# A nanobody interface with an actinomycete CinA family protein

The starting design is a nanobody (VHH) that sits against a helical patch and a β-strand of its target, a CinA family protein from Actinomycetes, possibly a single domain of it.

Target sequence: MTQAAELVAALRQCGLTVAVAESLTGGLLASAFVDVPGASEVFAGGIVAYQTAHKIRQLGVPAEVIERHSVVDARVAVHMALGVRERFGTDIGLSTTGVAGPDAVGDHPVGTVFVGISAHDVTRALPLQLSGSRHAIRIETVDAALSGLVAILGEQI

Starting design: QVQLVESGGGLVQAGGSLRLSCAASGFKSSTDDFHWYRQAPGKEREWVAAIEGEEEDTHYADSVKGRFTISRDNAKNTVYLQMNSLKPEDTAVYYCNVFAADKRGFFYFYWGQGTQVTVSS

All structures and binding outcomes here are predictions from modelled interfaces, and none has been measured. Residues are numbered sequentially along each chain, not by an antibody scheme.

The binder's CDR3 runs alongside the target strand, where the backbones of binder F107 and F109 hydrogen-bond to target A125 and T123. Their side chains, with that of binder F99, cover a helix bearing target A74, R75, V78 and H79. In CDR1 and CDR2, D33 and E52 form salt bridges with target R75 and R68, while framework residues Y37, W47 and W111 add packing. Each trial mutates the current lead, the best binder so far.

## The charged patch and the target strand

Trial 1 combines D33G and F106L. Binder D33 pairs with target R75, and binder F106 rests on target L126. Next to the current lead, the variant is predicted to bind worse. It has no reliable modelled pose, so the loss of charge and the loss of the ring cannot be weighed separately.

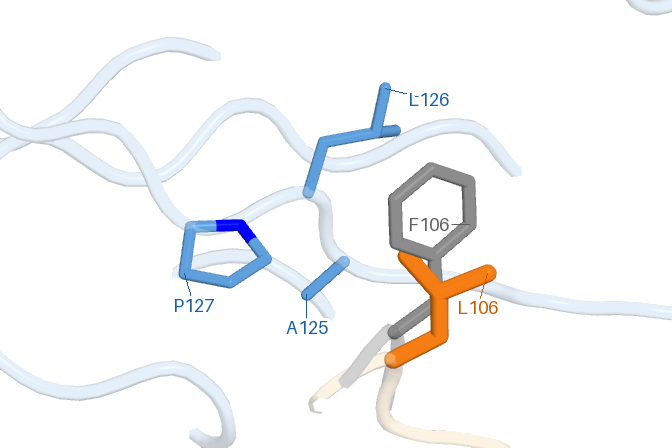
F106L beside target A125, L126 and P127, with the old side chain gray, the new one orange and target residues blue. Only one of the repeated predictions is pictured each time, with dashes for its possible hydrogen bonds; the text counts only contacts that most of the models share.

Trial 2 introduces D33T and H59F, replacing the same aspartate and a CDR2 histidine that lies against target R68. Predicted affinity decreases, again without a dependable pose. Neither threonine nor glycine can form a salt bridge with target R75, a possible common cause.

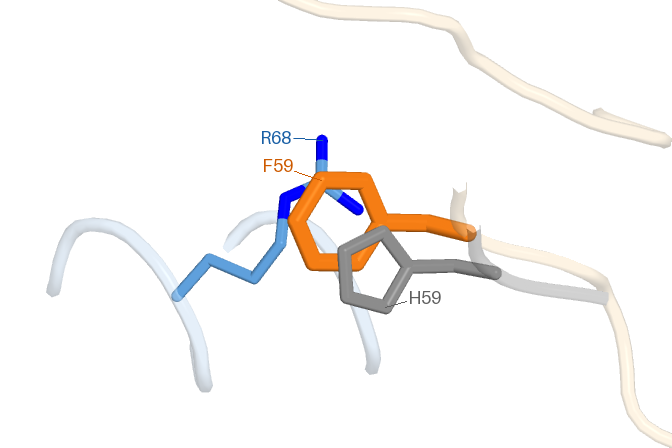
H59F beside target R68.

Trial 3 makes F106L and F107L in CDR3. The original rings contact target L126 and target A74 and P127, respectively. Modelled binding goes down, and the binder cannot be placed with confidence. Shrinking both neighbours at once may leave too little hydrophobic surface.

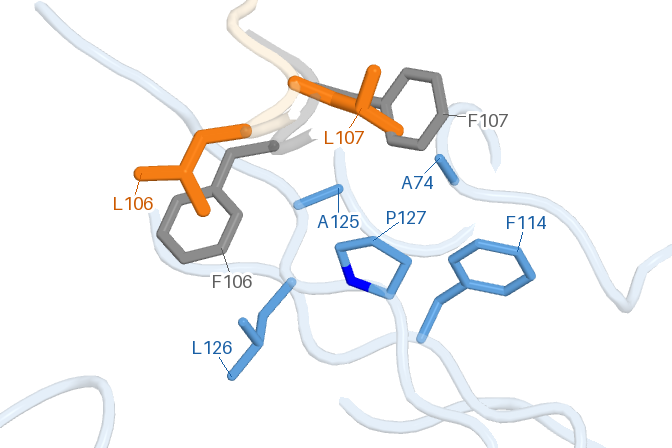
F106L and F107L with target A74, F114, A125, L126 and P127.

Trial 4 joins D33E, at the bridge to target R75, with Y108E, where the tyrosine lies over target V122 and R124. The predicted effect is to improve binding, and the variant becomes the current lead. Binder E33 keeps its bridge, E108 both touches target R124 and pairs with its charge, and binder F109 gains contact with target L82. Acids plausibly suit these arginines, although neither mutation is isolated.

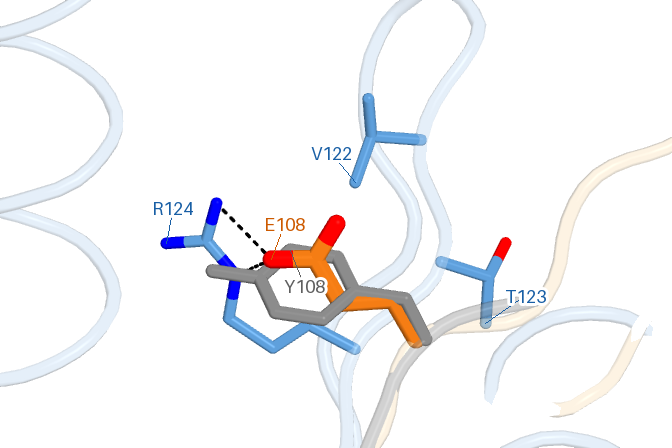
Y108E with target V122, T123 and R124.

## CDR3 between helix and strand

Trial 5 pairs R104L with F107L. Binder R104 forms a salt bridge with target E155 but also lies near the like charge of target R124; binder F107 covers target A74, A125 and P127. The variant is predicted to bind far worse than the current lead. No trustworthy pose emerges. Losing the bridge may outweigh any relief of repulsion, but F107L could also contribute.

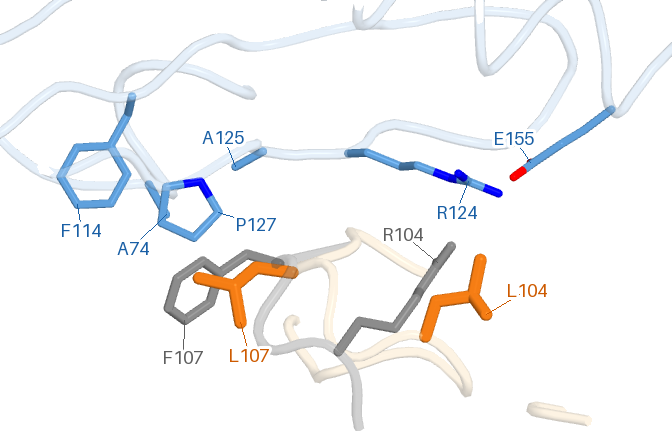
R104L and F107L with target A74, F114, R124, A125, P127 and E155.

Trial 6 makes F99Y and F109M. Binder F99 touches target A74 and R75, and binder F109 contacts target V78, H79, L82 and T123. Computed affinity increases greatly, and both mutations are carried forward. Binder Y99 lies against target R75 and H79, hydrogen-bonding to the histidine, while M109 preserves the old contacts and backbone bond. Binder F107 trades target P127 for R75, and binder Y37 reaches target P62. The new hydrogen bond or a better fit by flexible methionine could explain the gain.

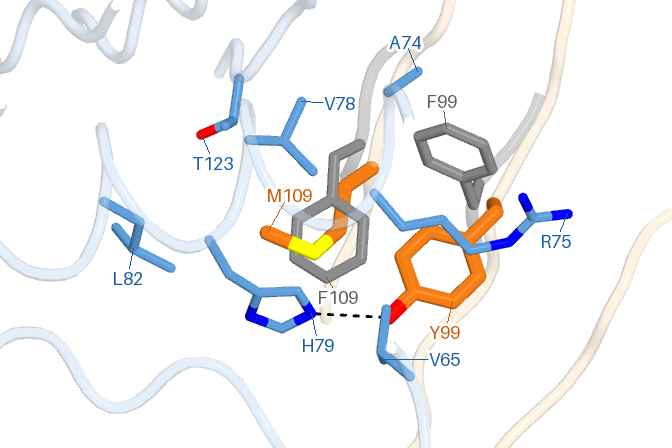
F99Y and F109M with target V65, A74, R75, V78, H79, L82 and T123.

Trial 7 enlarges CDR3 residues with G105M and F107W. The glycine only grazes target A125 and P127, whereas the phenylalanine sits on target A74 and R75. Predicted binding falls below that of the current lead. Binder W107 keeps the backbone bond but loses target R75, and M105 merely brushes target P127. The added bulk appears to buy no useful contact.

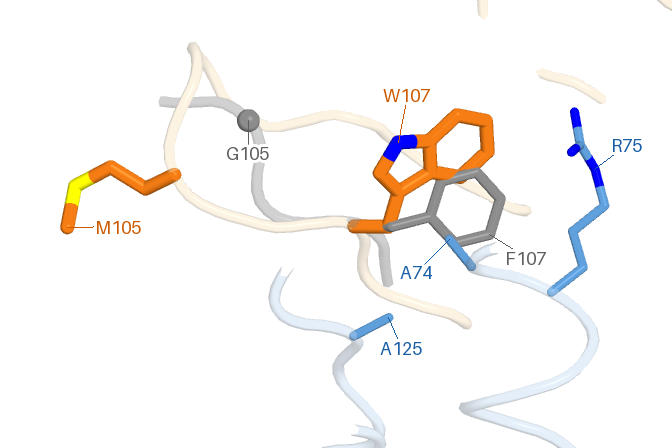
G105M and F107W with target A74, R75 and A125.

Trial 8 combines E33Y with G105L, at the same glycine. Binder E33 at this stage bridges both target R68 and R75. The modelled effect is to reduce binding sharply. Binder Y33 only skims target R75, and L105 makes glancing contact with target L126 and P127. Binder F107 also loses target R75, and M109 loses target L82. The missing charge is a likely cost, and the loop may need glycine's conformational freedom.

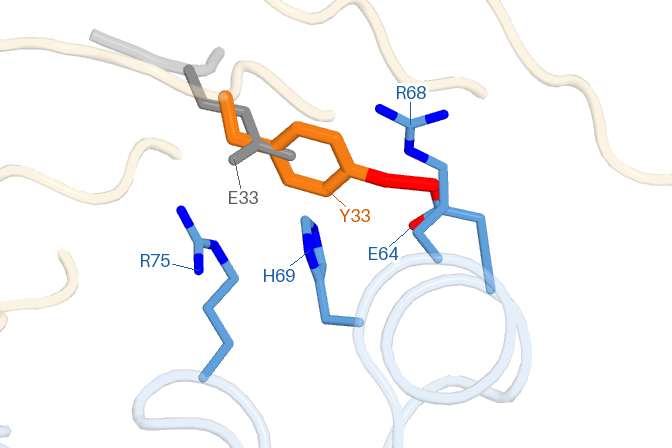
E33Y with target E64, R68, H69 and R75.

Trial 9 introduces F106Y and F107P, whose original rings cover target R124 and L126, and target A74 and R75, respectively. The variant is expected to bind worse than the current lead. Binder Y106 contacts target L126 and P127, while P107 contacts target A74, A125 and P127 and retains the backbone bond. Both residues give up an arginine contact, which may account for the decline.

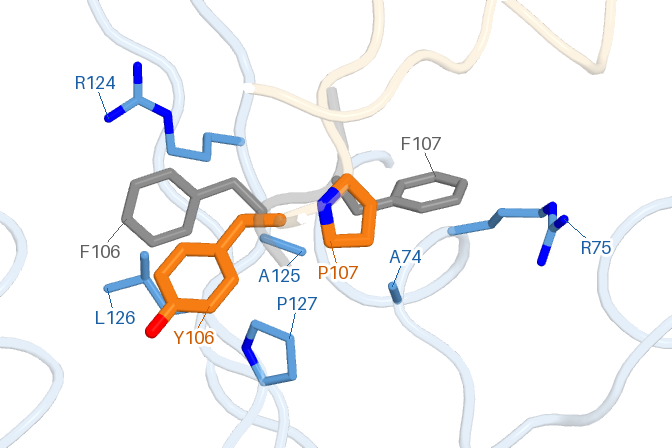
F106Y and F107P with target A74, R75, R124, A125, L126 and P127.

## The target arginines and H79

Trial 10 makes Y99H and E108S, replacing the binder's hydrogen-bond partner for target H79 and its salt-bridge partner for target R124. Predicted affinity decreases steeply. Binder H99 retains only target R75, and S108 scarcely reaches the strand. Both side chains are probably too short to cover these surfaces.

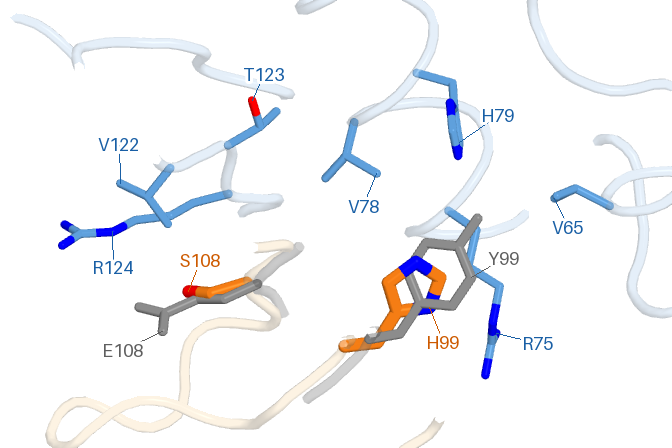
Y99H and E108S with target V65, R75, V78, H79, V122, T123 and R124.

Trial 11 couples E33Y with E52Q. Both binder glutamates pair with target R68, and E33 also pairs with target R75. Computed binding drops far below that of the current lead. Binder Y33 moves onto target H69, and Q52 has no stable contact. Binder D32 takes up a bridge with target R75, but this apparently cannot make up for neutralizing both acids.

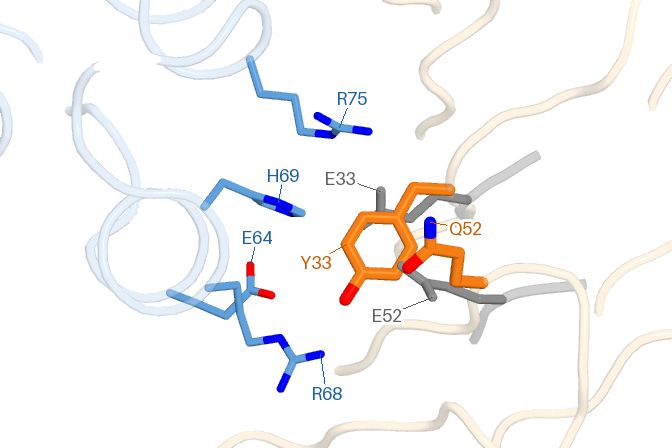
E33Y and E52Q with target E64, R68, H69 and R75.

Trial 12 combines E33Y, at those arginine bridges, with Y99W, where the tyrosine contacts target R75 and H79. The predicted effect is a large reduction in binding. There is no credible pose to inspect, but every variant containing E33Y fares poorly, consistent with a preference for an acid there.

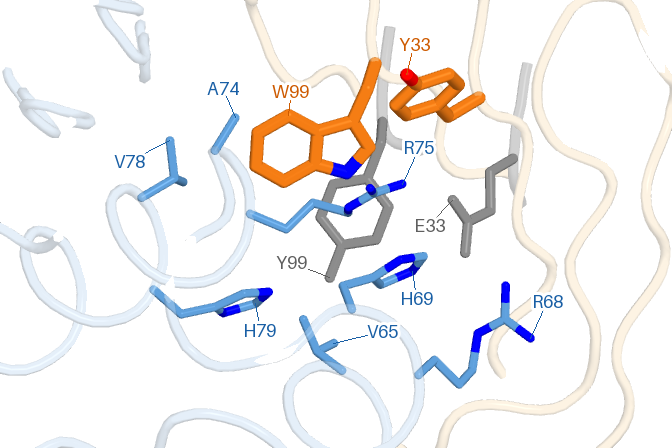
E33Y and Y99W with target V65, R68, H69, A74, R75, V78 and H79.

Trial 13 takes Y99W with G105L, changing the tyrosine on target H79 and the glycine near target A125 and P127. This variant is modelled as binding far worse than the current lead. Binder W99 contacts target R75 and V78 but not H79, and L105 again adds little. Binder M109 also loses target H79, while F107 shifts from target R75 to P127. The larger ring may unsettle the neighbouring packing.

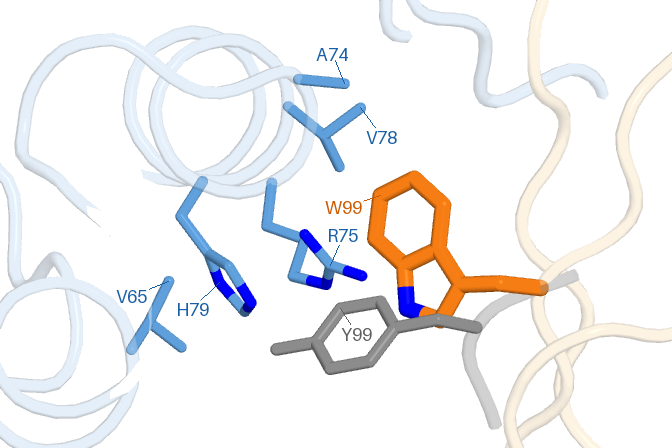
Y99W with target V65, A74, R75, V78 and H79.

## CDR3 packing and the CDR1 loop

Trial 14 introduces F107L and E108F. Binder F107 lies on target A74 and R75, and binder E108 is paired with target R124. Predicted affinity increases, making this the current lead. Binder L107 keeps the same contacts and backbone bond, and F108 covers target V122 and R124, although binder F106 loses target R124 and M109 loses its packing against target T123. Hydrophobic cover can apparently replace the salt bridge. The earlier losses with F107L may therefore reflect its partner mutations or the different background.

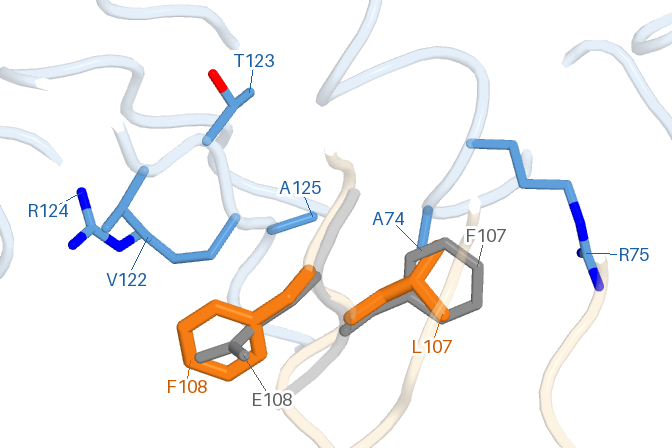
F107L and E108F with target A74, R75, V122, T123, R124 and A125.

Trial 15 moves a hydroxyl with Y99F and F108Y. The existing rings contact target R75 and H79, and target V122 and R124, respectively. Modelled binding stays about level, and the current lead is retained. Binder F99 covers target R75, V78 and H79 without the hydrogen bond, Y108 keeps the old contacts, and E33 gains packing against target R75. Unless the mutations offset each other, the rings seem to matter more than the hydroxyls.

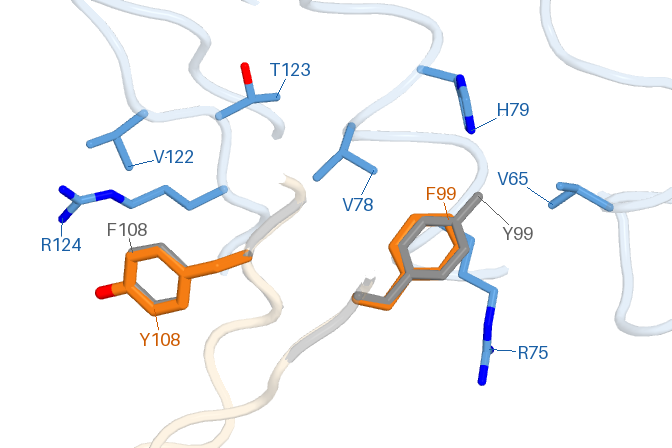
Y99F and F108Y with target V65, R75, V78, H79, V122, T123 and R124.

Trial 16 pairs Y99W, at the contact with target H79, and L107D, where leucine sits on target A74 and R75. The computed effect is to reduce binding greatly. Binder W99 contacts target A74, R75 and V78 but again misses H79, and D107 keeps only its backbone bond. Elsewhere, binder Y110 gains target D121 and E33 loses its bridge to target R68. Aspartate forms no bridge with target R75, suggesting that this site favors nonpolar packing.

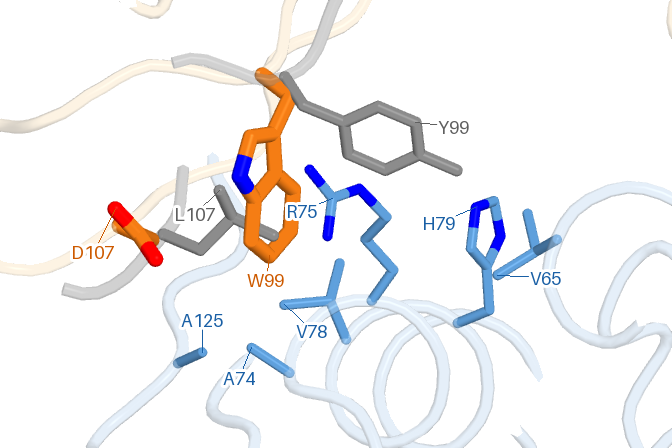
Y99W and L107D with target V65, A74, R75, V78, H79 and A125.

Trial 17 makes S30E and D32L in CDR1, where neither original residue has a persistent target contact. The variant is predicted to bind better and becomes the current lead. Neither new residue makes a lasting contact, and binder E33 loses its bridge to target R68, so the contacts do not explain the gain.

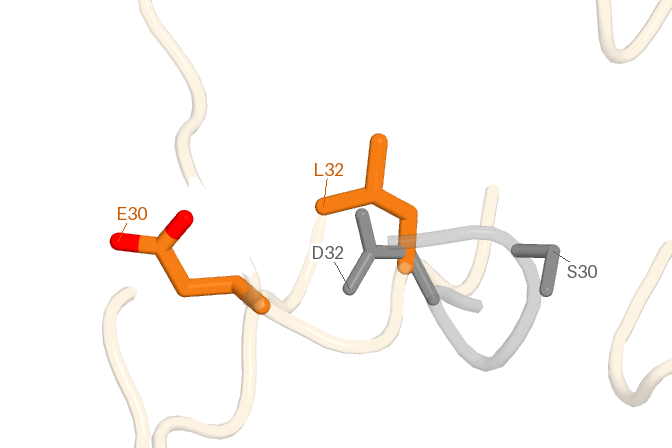
S30E and D32L, with the old binder laid onto the new pose and no target residue close enough to be drawn.

## What the target favors

The best design overall carries S30E, D32L, D33E, F99Y, F107L, Y108F and F109M. Its modelled interface is confident, and it is predicted to bind far better than the starting design.

Final design: QVQLVESGGGLVQAGGSLRLSCAASGFKSETLEFHWYRQAPGKEREWVAAIEGEEEDTHYADSVKGRFTISRDNAKNTVYLQMNSLKPEDTAVYYCNVYAADKRGFLFMYWGQGTQVTVSS

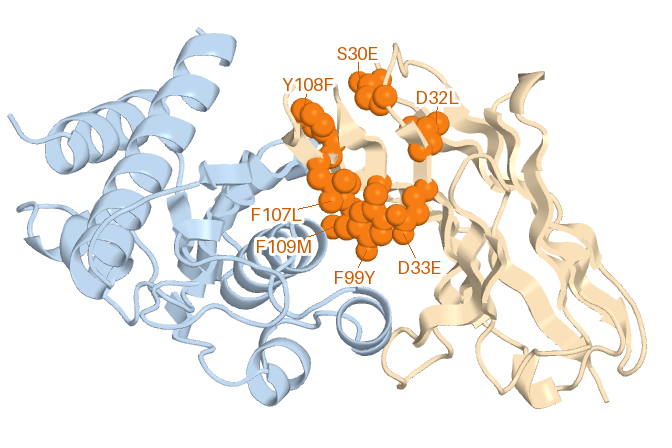
The whole final complex, with the target pale blue, the binder pale orange and side chains that differ from the start as orange spheres.

Because mutations come in pairs, individual preferences remain inferences. The predictions favor a CDR3 whose backbone at 107 and 109 pairs with target A125 and T123. Binder position 107 suits leucine or phenylalanine over target A74 and R75, and 109 suits methionine against target V78, H79 and L82. Position 99 favors tyrosine or phenylalanine reaching target H79. Position 108 favors an aromatic ring over target V122 and R124, with glutamate a workable alternative, while F106 covers target L126 and P127. Acids at binder 33 and 52 complement target R75 and R68.

The predictions disfavor neutralizing those acids, enlarging binder G105, and placing tryptophan or histidine at 99, serine at 108, or aspartate, proline or tryptophan at 107. Replacements of binder H59, R104 and F106 also appear only in variants predicted to bind more weakly.